Substitutions in a minibinder against phenylalanyl-tRNA synthetase subunit alpha

The target was a Bacillales sequence designated phenylalanyl-tRNA synthetase subunit alpha, possibly a single domain of it.

Target sequence: MYFENTNLENLTADQELIVSIMKKHGLECDGGWDYERMTFDKRFDTREGRYYLRVFAYAISGDVGAHDAILTLMKPALGKYYYPHGVEYGDDEVYPAHLVKKCEEILKKVKLELDQFAIEPINKNNFEPVDAH

Starting minibinder, 83 residues: SEEEEKELFKAIAFGILEALLKYGKDPKKFGMIYSFWKAKLIKLIIEAPELREAYNFHMEFAKAYSKGDLKKQEEIAKKYLGL

This is the structural model for those sequences.
Amino acid sequence: MYFENTNLENLTADQELIVSIMKKHGLECDGGWDYERMTFDKRFDTREGRYYLRVFAYAISGDVGAHDAILTLMKPALGKYYYPHGVEYGDDEVYPAHLVKKCEEILKKVKLELDQFAIEPINKNNFEPVDAH
Amino acid sequence: SEEEEKELFKAIAFGILEALLKYGKDPKKFGMIYSFWKAKLIKLIIEAPELREAYNFHMEFAKAYSKGDLKKQEEIAKKYLGL
């Protein structure tokens, strides 16, 4: 399933801040996609199976892993893991309501913390303006 | 406290400047030391978001570092240290 109402989609910020805030909330980097994409994963082991909360990102400036990289977040997802085939996000899966609610709470906290560092791409600035005072 | 956070920022920026002056022409060694201080800087930024000078320093310095501009890196660090 995908989370449509988190407002994380298209949030743009410094990679190091995104990585650190994601890790604070238990979402670890997948460390191996390529120079342009990164995935943040949190694993859940439940009676119904293993699930992953995932937030995908791509680099809009610099390469993934560079000290000055800027990432844009994509739509977050919750998927069920099927060993050894992978994670499925289909609507035909039943996602435990308590897990969906927990993931929504995590994503809300991530959104609130990242908002302080969000860069406004529409304003043609690559960085959030210095405090207006 | 805000004073402790400001002092921690100055210590981090000074540690980066000292490493730059000593090892700036050794990219592997400077890169390792910069990564060490950057981890502390990122934690400080997240824990003290009102300390905007730490955020601004990170954004400016990281850009100069990625360009390999040693003079700009020194200029930025000295600016934030009041040197």

The site combined a hydrophobic patch (target L17, I21 and F117) with a polar, largely acidic flank (target D14, E16, H67 and D68). The binder covered it with helices 2 and 3 and the loop between them. All structures and binding effects described here were computed, and none was measured.

1. The first candidate carried I42V and I46N in helix 2, where I42 had rested on target E16 and L17, and I46 on target L17, S20 and I21. It was predicted to be a far weaker binder than the start. No reliable pose emerged, perhaps because the pair removed hydrophobic cover from the patch.

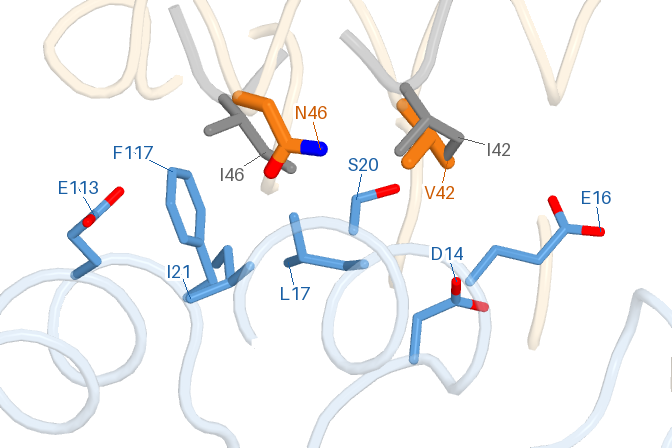
Binder I42V and I46N near target E16, L17, S20 and I21, with old side chains gray, new ones orange and target residues blue. These views use one predicted model apiece and draw its polar contacts as dashes; a bond that most other predictions lack is treated as absent in the text.

2. Next came K43E in helix 2 and A62S in helix 3; K43 had no lasting contact, while A62 touched target D68. The predicted hold on the target was tighter, and both substitutions were carried forward. S62 still touched target D68, E43 remained unengaged, and binder E47 gained a salt bridge to target K24. That bridge may explain the gain, though neither substitution could be credited alone.

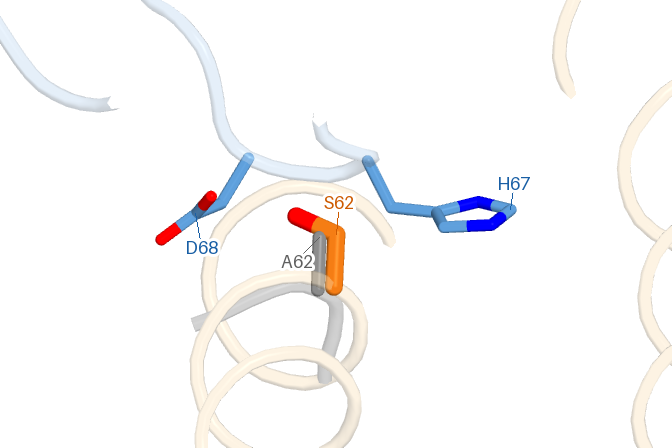
Binder A62S near target H67 and D68.

3. Y34H replaced a helix 2 tyrosine that only grazed target H67. I'd call it a heavy loser for predicted binding. The binder could no longer be placed with confidence, which so slight a contact did not explain.

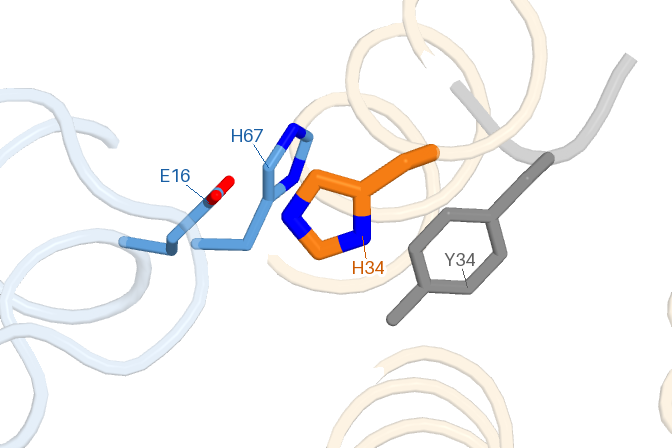
Binder Y34H, overlaid on the earlier pose, near target E16 and H67.

4. I46T replaced the isoleucine on target L17, S20 and I21, and S66Y a helix 3 serine hydrogen-bonded to target D68. Following these substitutions, predicted binding was essentially unaltered, and neither was kept. T46 touched target I21 and hydrogen-bonded to target K24, while Y66 lay against target H67 and D68. Losses elsewhere may have offset this: binder K38 gave up a hydrogen bond to target H67, and binder H58 and S62 stopped packing against target D14 and D68, respectively.

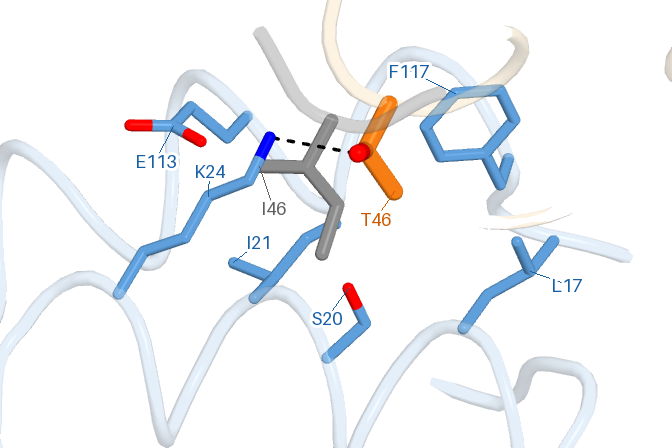
Binder I46T near target L17, S20, I21 and K24.

5. I45V in helix 2 and Y55V in helix 3 shortened two side chains that both sat on target L17 and F117. The computed call was far worse. There was no dependable pose, plausibly because two valines could not fill the space over the patch.

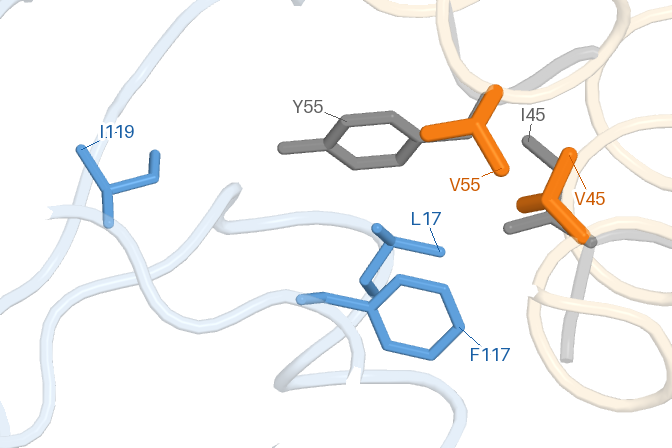
Binder I45V and Y55V, overlaid on the earlier pose, near target L17 and F117.

6. I42K and Y55L changed the isoleucine on target E16 and L17 and the tyrosine on target L17 and F117. This candidate was predicted to be much weaker than the best design so far. Its placement was uncertain; burying a charge and losing an aromatic ring could each have contributed.

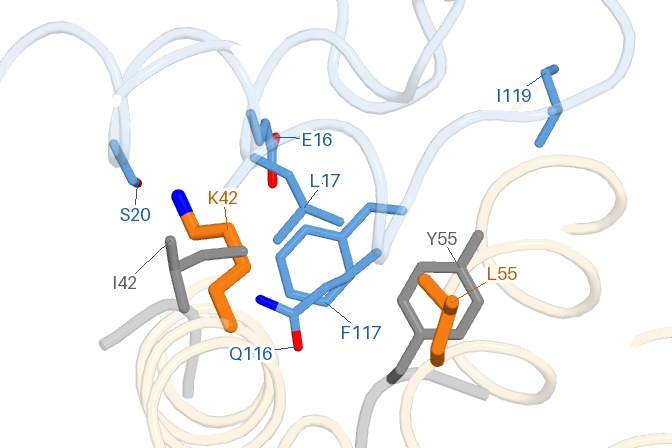
Binder I42K and Y55L near target E16, L17 and F117.

7. S62K lengthened the helix 3 residue that had touched target D68. The modelled hold became tighter, and the lysine was kept. It formed salt bridges with target D14 and E16 and a hydrogen bond to the backbone of target H67, although binder H58 stopped packing against target D14. A long, positive side chain apparently reached carboxylates that alanine and serine could not.

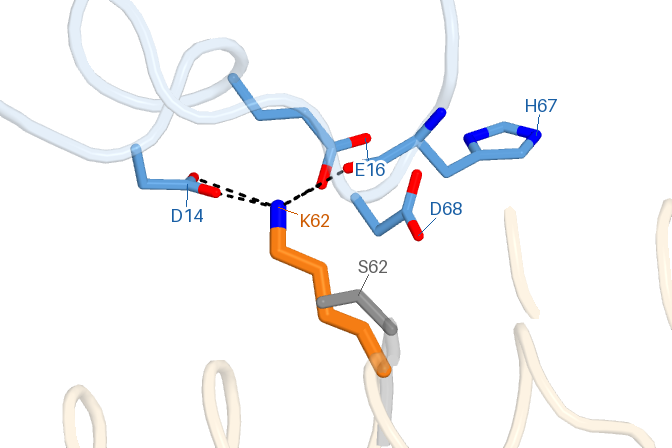
Binder S62K near target D14, E16, H67 and D68.

8. I42N and E47R, both in helix 2, replaced the isoleucine on target E16 and L17 and the glutamate paired with target K24. I'd call this candidate a loser for predicted binding, by a wide margin. N42 touched only target L17, and R47 found no stable partner. An amide beside the hydrophobic patch and a broken salt bridge were both likely costs.

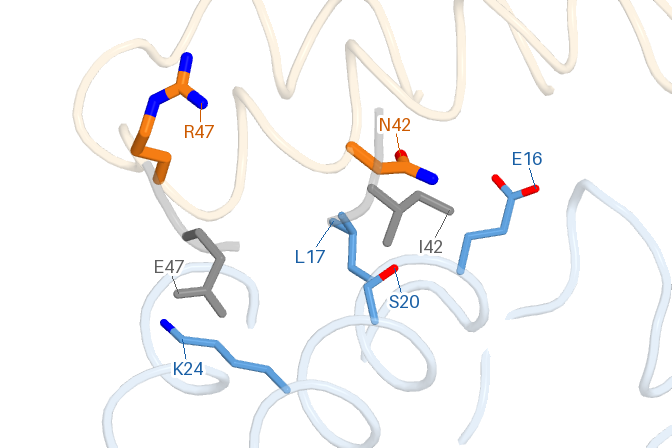
Binder I42N and E47R near target E16, L17 and K24.

9. I42K and I46K put lysines where two isoleucines had together covered target E16, L17, S20 and I21. Afterwards, predicted binding was sharply reduced. No convincing complex formed, suggesting that the cost of burying charges outweighed any attraction to target E16.

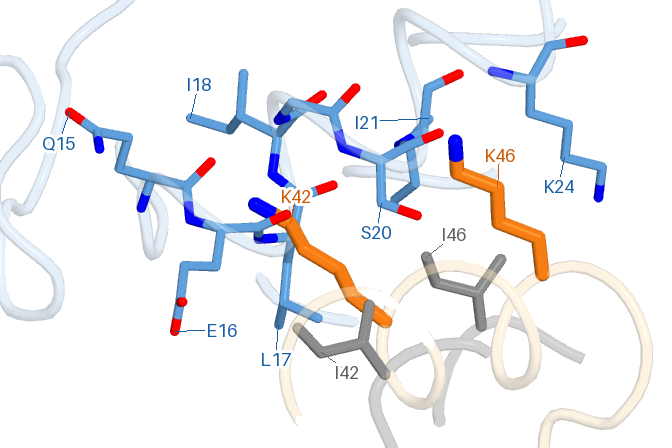
Binder I42K and I46K, overlaid on the earlier pose, near target E16, L17, S20 and I21.

10. K62L replaced the lysine linking target D14, E16 and the H67 backbone, and S66H the serine against target D68. The prediction came out far worse. The pose was unreliable; leucine could make none of the lysine's polar bonds, though the histidine may also have hurt.

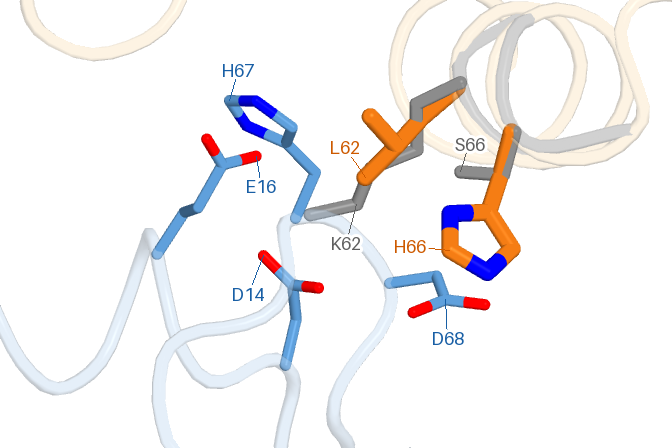
Binder K62L and S66H, overlaid on the earlier pose, near target D14, E16, H67 and D68.

11. P49I changed the loop proline on target Q116 and F117, and Y55F took the hydroxyl off the ring on target L17 and F117. The result was a much weaker predicted binder than the best design so far. F55 kept both contacts, but I49 reached only target Q116, and binder I45 and I46 lost target L17 and S20, respectively. The proline may have shaped the loop to seat helix 2, although a role for the hydroxyl remained possible.

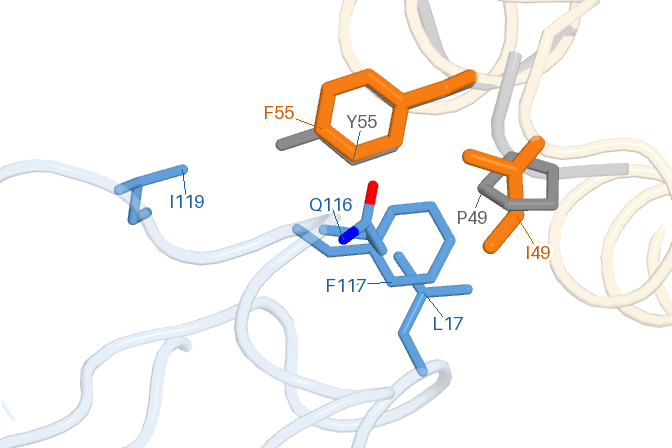
Binder P49I and Y55F near target L17, Q116 and F117.

12. I42V and Y55H altered two residues that shared target L17, the first also touching target E16 and the second target F117. The computed hold was far looser. V42 retained only target L17 and H55 only target F117, so the smaller pair probably covered the patch too thinly.

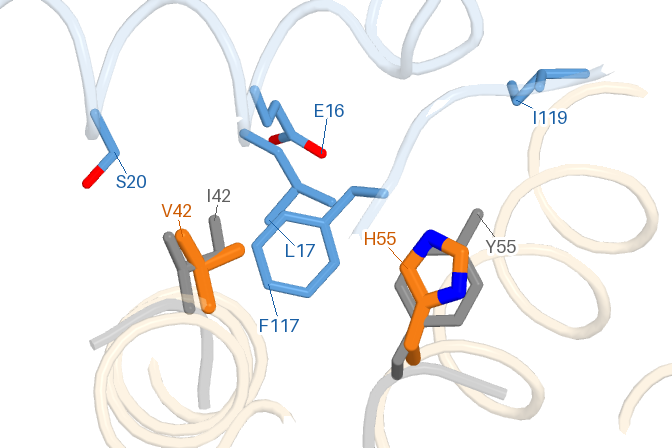
Binder I42V and Y55H near target E16, L17 and F117.

13. I45F enlarged the residue on target L17 and F117, and S66H the one on target D68. For expected binding, I'd call this a substantial loser. F45 kept its partners and H66 touched target H67 instead. Binder I42 lost target L17, and binder H58 switched its hydrogen bond from target D14 to E16. Either bulky ring might have shifted the interface.

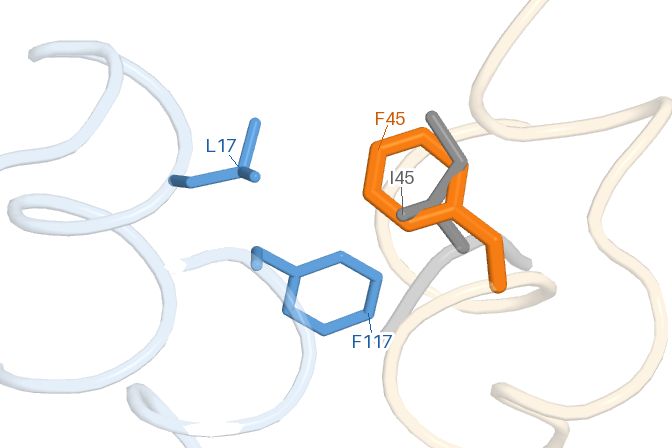
Binder I45F near target L17 and F117.

14. K29I replaced a helix 2 lysine with no persistent target contact. Following it, predicted binding was greatly reduced. No trustworthy pose remained, and the interface contacts offered no explanation.

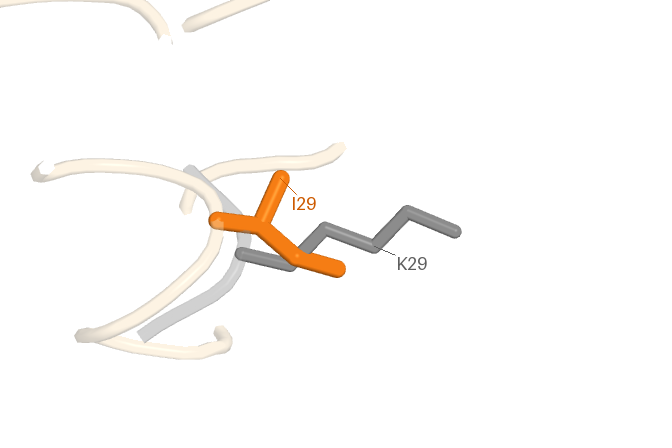
Binder K29I, overlaid on the earlier pose, with no target residue close enough to draw.

15. I46V trimmed the residue on target L17, S20 and I21, and H58Y replaced a helix 3 histidine hydrogen-bonded to target D14. The computed call was better, and both were carried forward. V46 touched only target I21, while Y58 hydrogen-bonded to target D14 and E16 and lay against target D14 and L17. Tyrosine plausibly suited this boundary between acidic and hydrophobic surface, but its effect was not separated from the valine's.

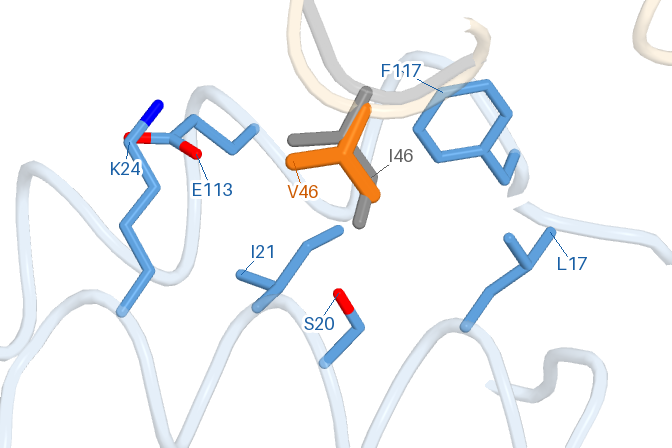
Binder I46V near target L17, S20 and I21.

16. I45M exchanged the branched side chain on target L17 and F117 for a flexible one. This binder was predicted to be comparable to the best design so far and was not kept. M45 held both contacts, while binder Y58 lost its hydrogen bond to target E16. Methionine seemed to supply similar hydrophobic bulk.

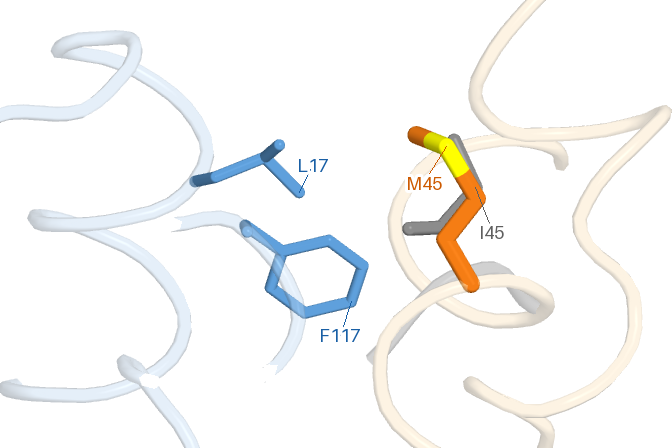
Binder I45M near target L17 and F117.

17. V46M lengthened the residue on target I21, and P49Q replaced the proline on target Q116 and F117. The predicted hold was much looser. M46 spread over target S20, I21 and K24, but Q49 kept only target Q116. Binder I42 lost target E16, binder I45 lost target L17, and the bridge from binder E47 to target K24 broke. Crowding by methionine or a less constrained loop could have unseated helix 2.

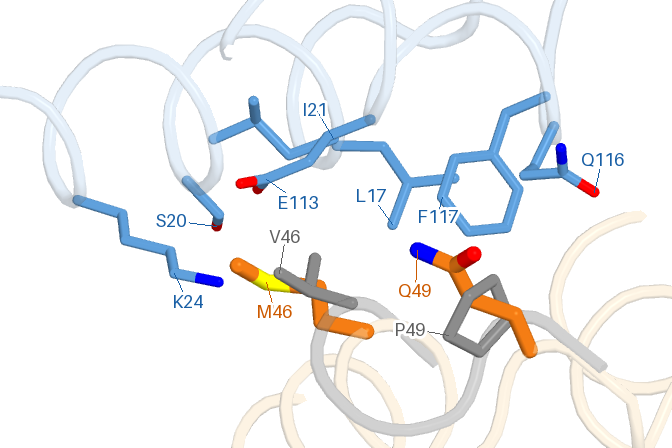
Binder V46M and P49Q near target S20, I21, K24, Q116 and F117.

The best design overall was candidate 15, which differed from the start by K43E, I46V, H58Y and A62K (by way of serine). It was predicted to bind far better than the start, with a confidently modelled interface.

Final sequence: SEEEEKELFKAIAFGILEALLKYGKDPKKFGMIYSFWKAKLIELIVEAPELREAYNFYMEFKKAYSKGDLKKQEEIAKKYLGL

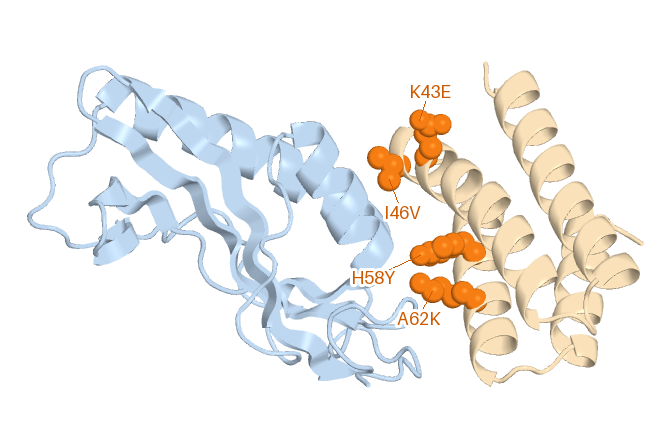
The final complex, with the target pale blue, the binder pale orange and side chains differing from the start as orange spheres.

The predictions favored a hydrophobic center of binder I42, I45 and Y55 over target L17 and F117, with proline at 49 and a compact residue such as valine at 46. Methionine was tolerated at 45. Around that center they favored complementary polar groups: binder K62 reaching target D14 and E16, the only gain isolated to one substitution, binder Y58 bonding to the same acids, and binder E47 pairing with target K24. Binder K38 added a salt bridge to target E16, R52 bonded to the target Q116 backbone, and S66 met target H67 and D68.

The predictions disfavored smaller, polar or charged residues at binder position 42 and every candidate replacing P49 or Y55 or carrying S66H, although all of these came in paired substitutions. They also favored leaving binder K29 and Y34 alone, despite how little those residues touched the target.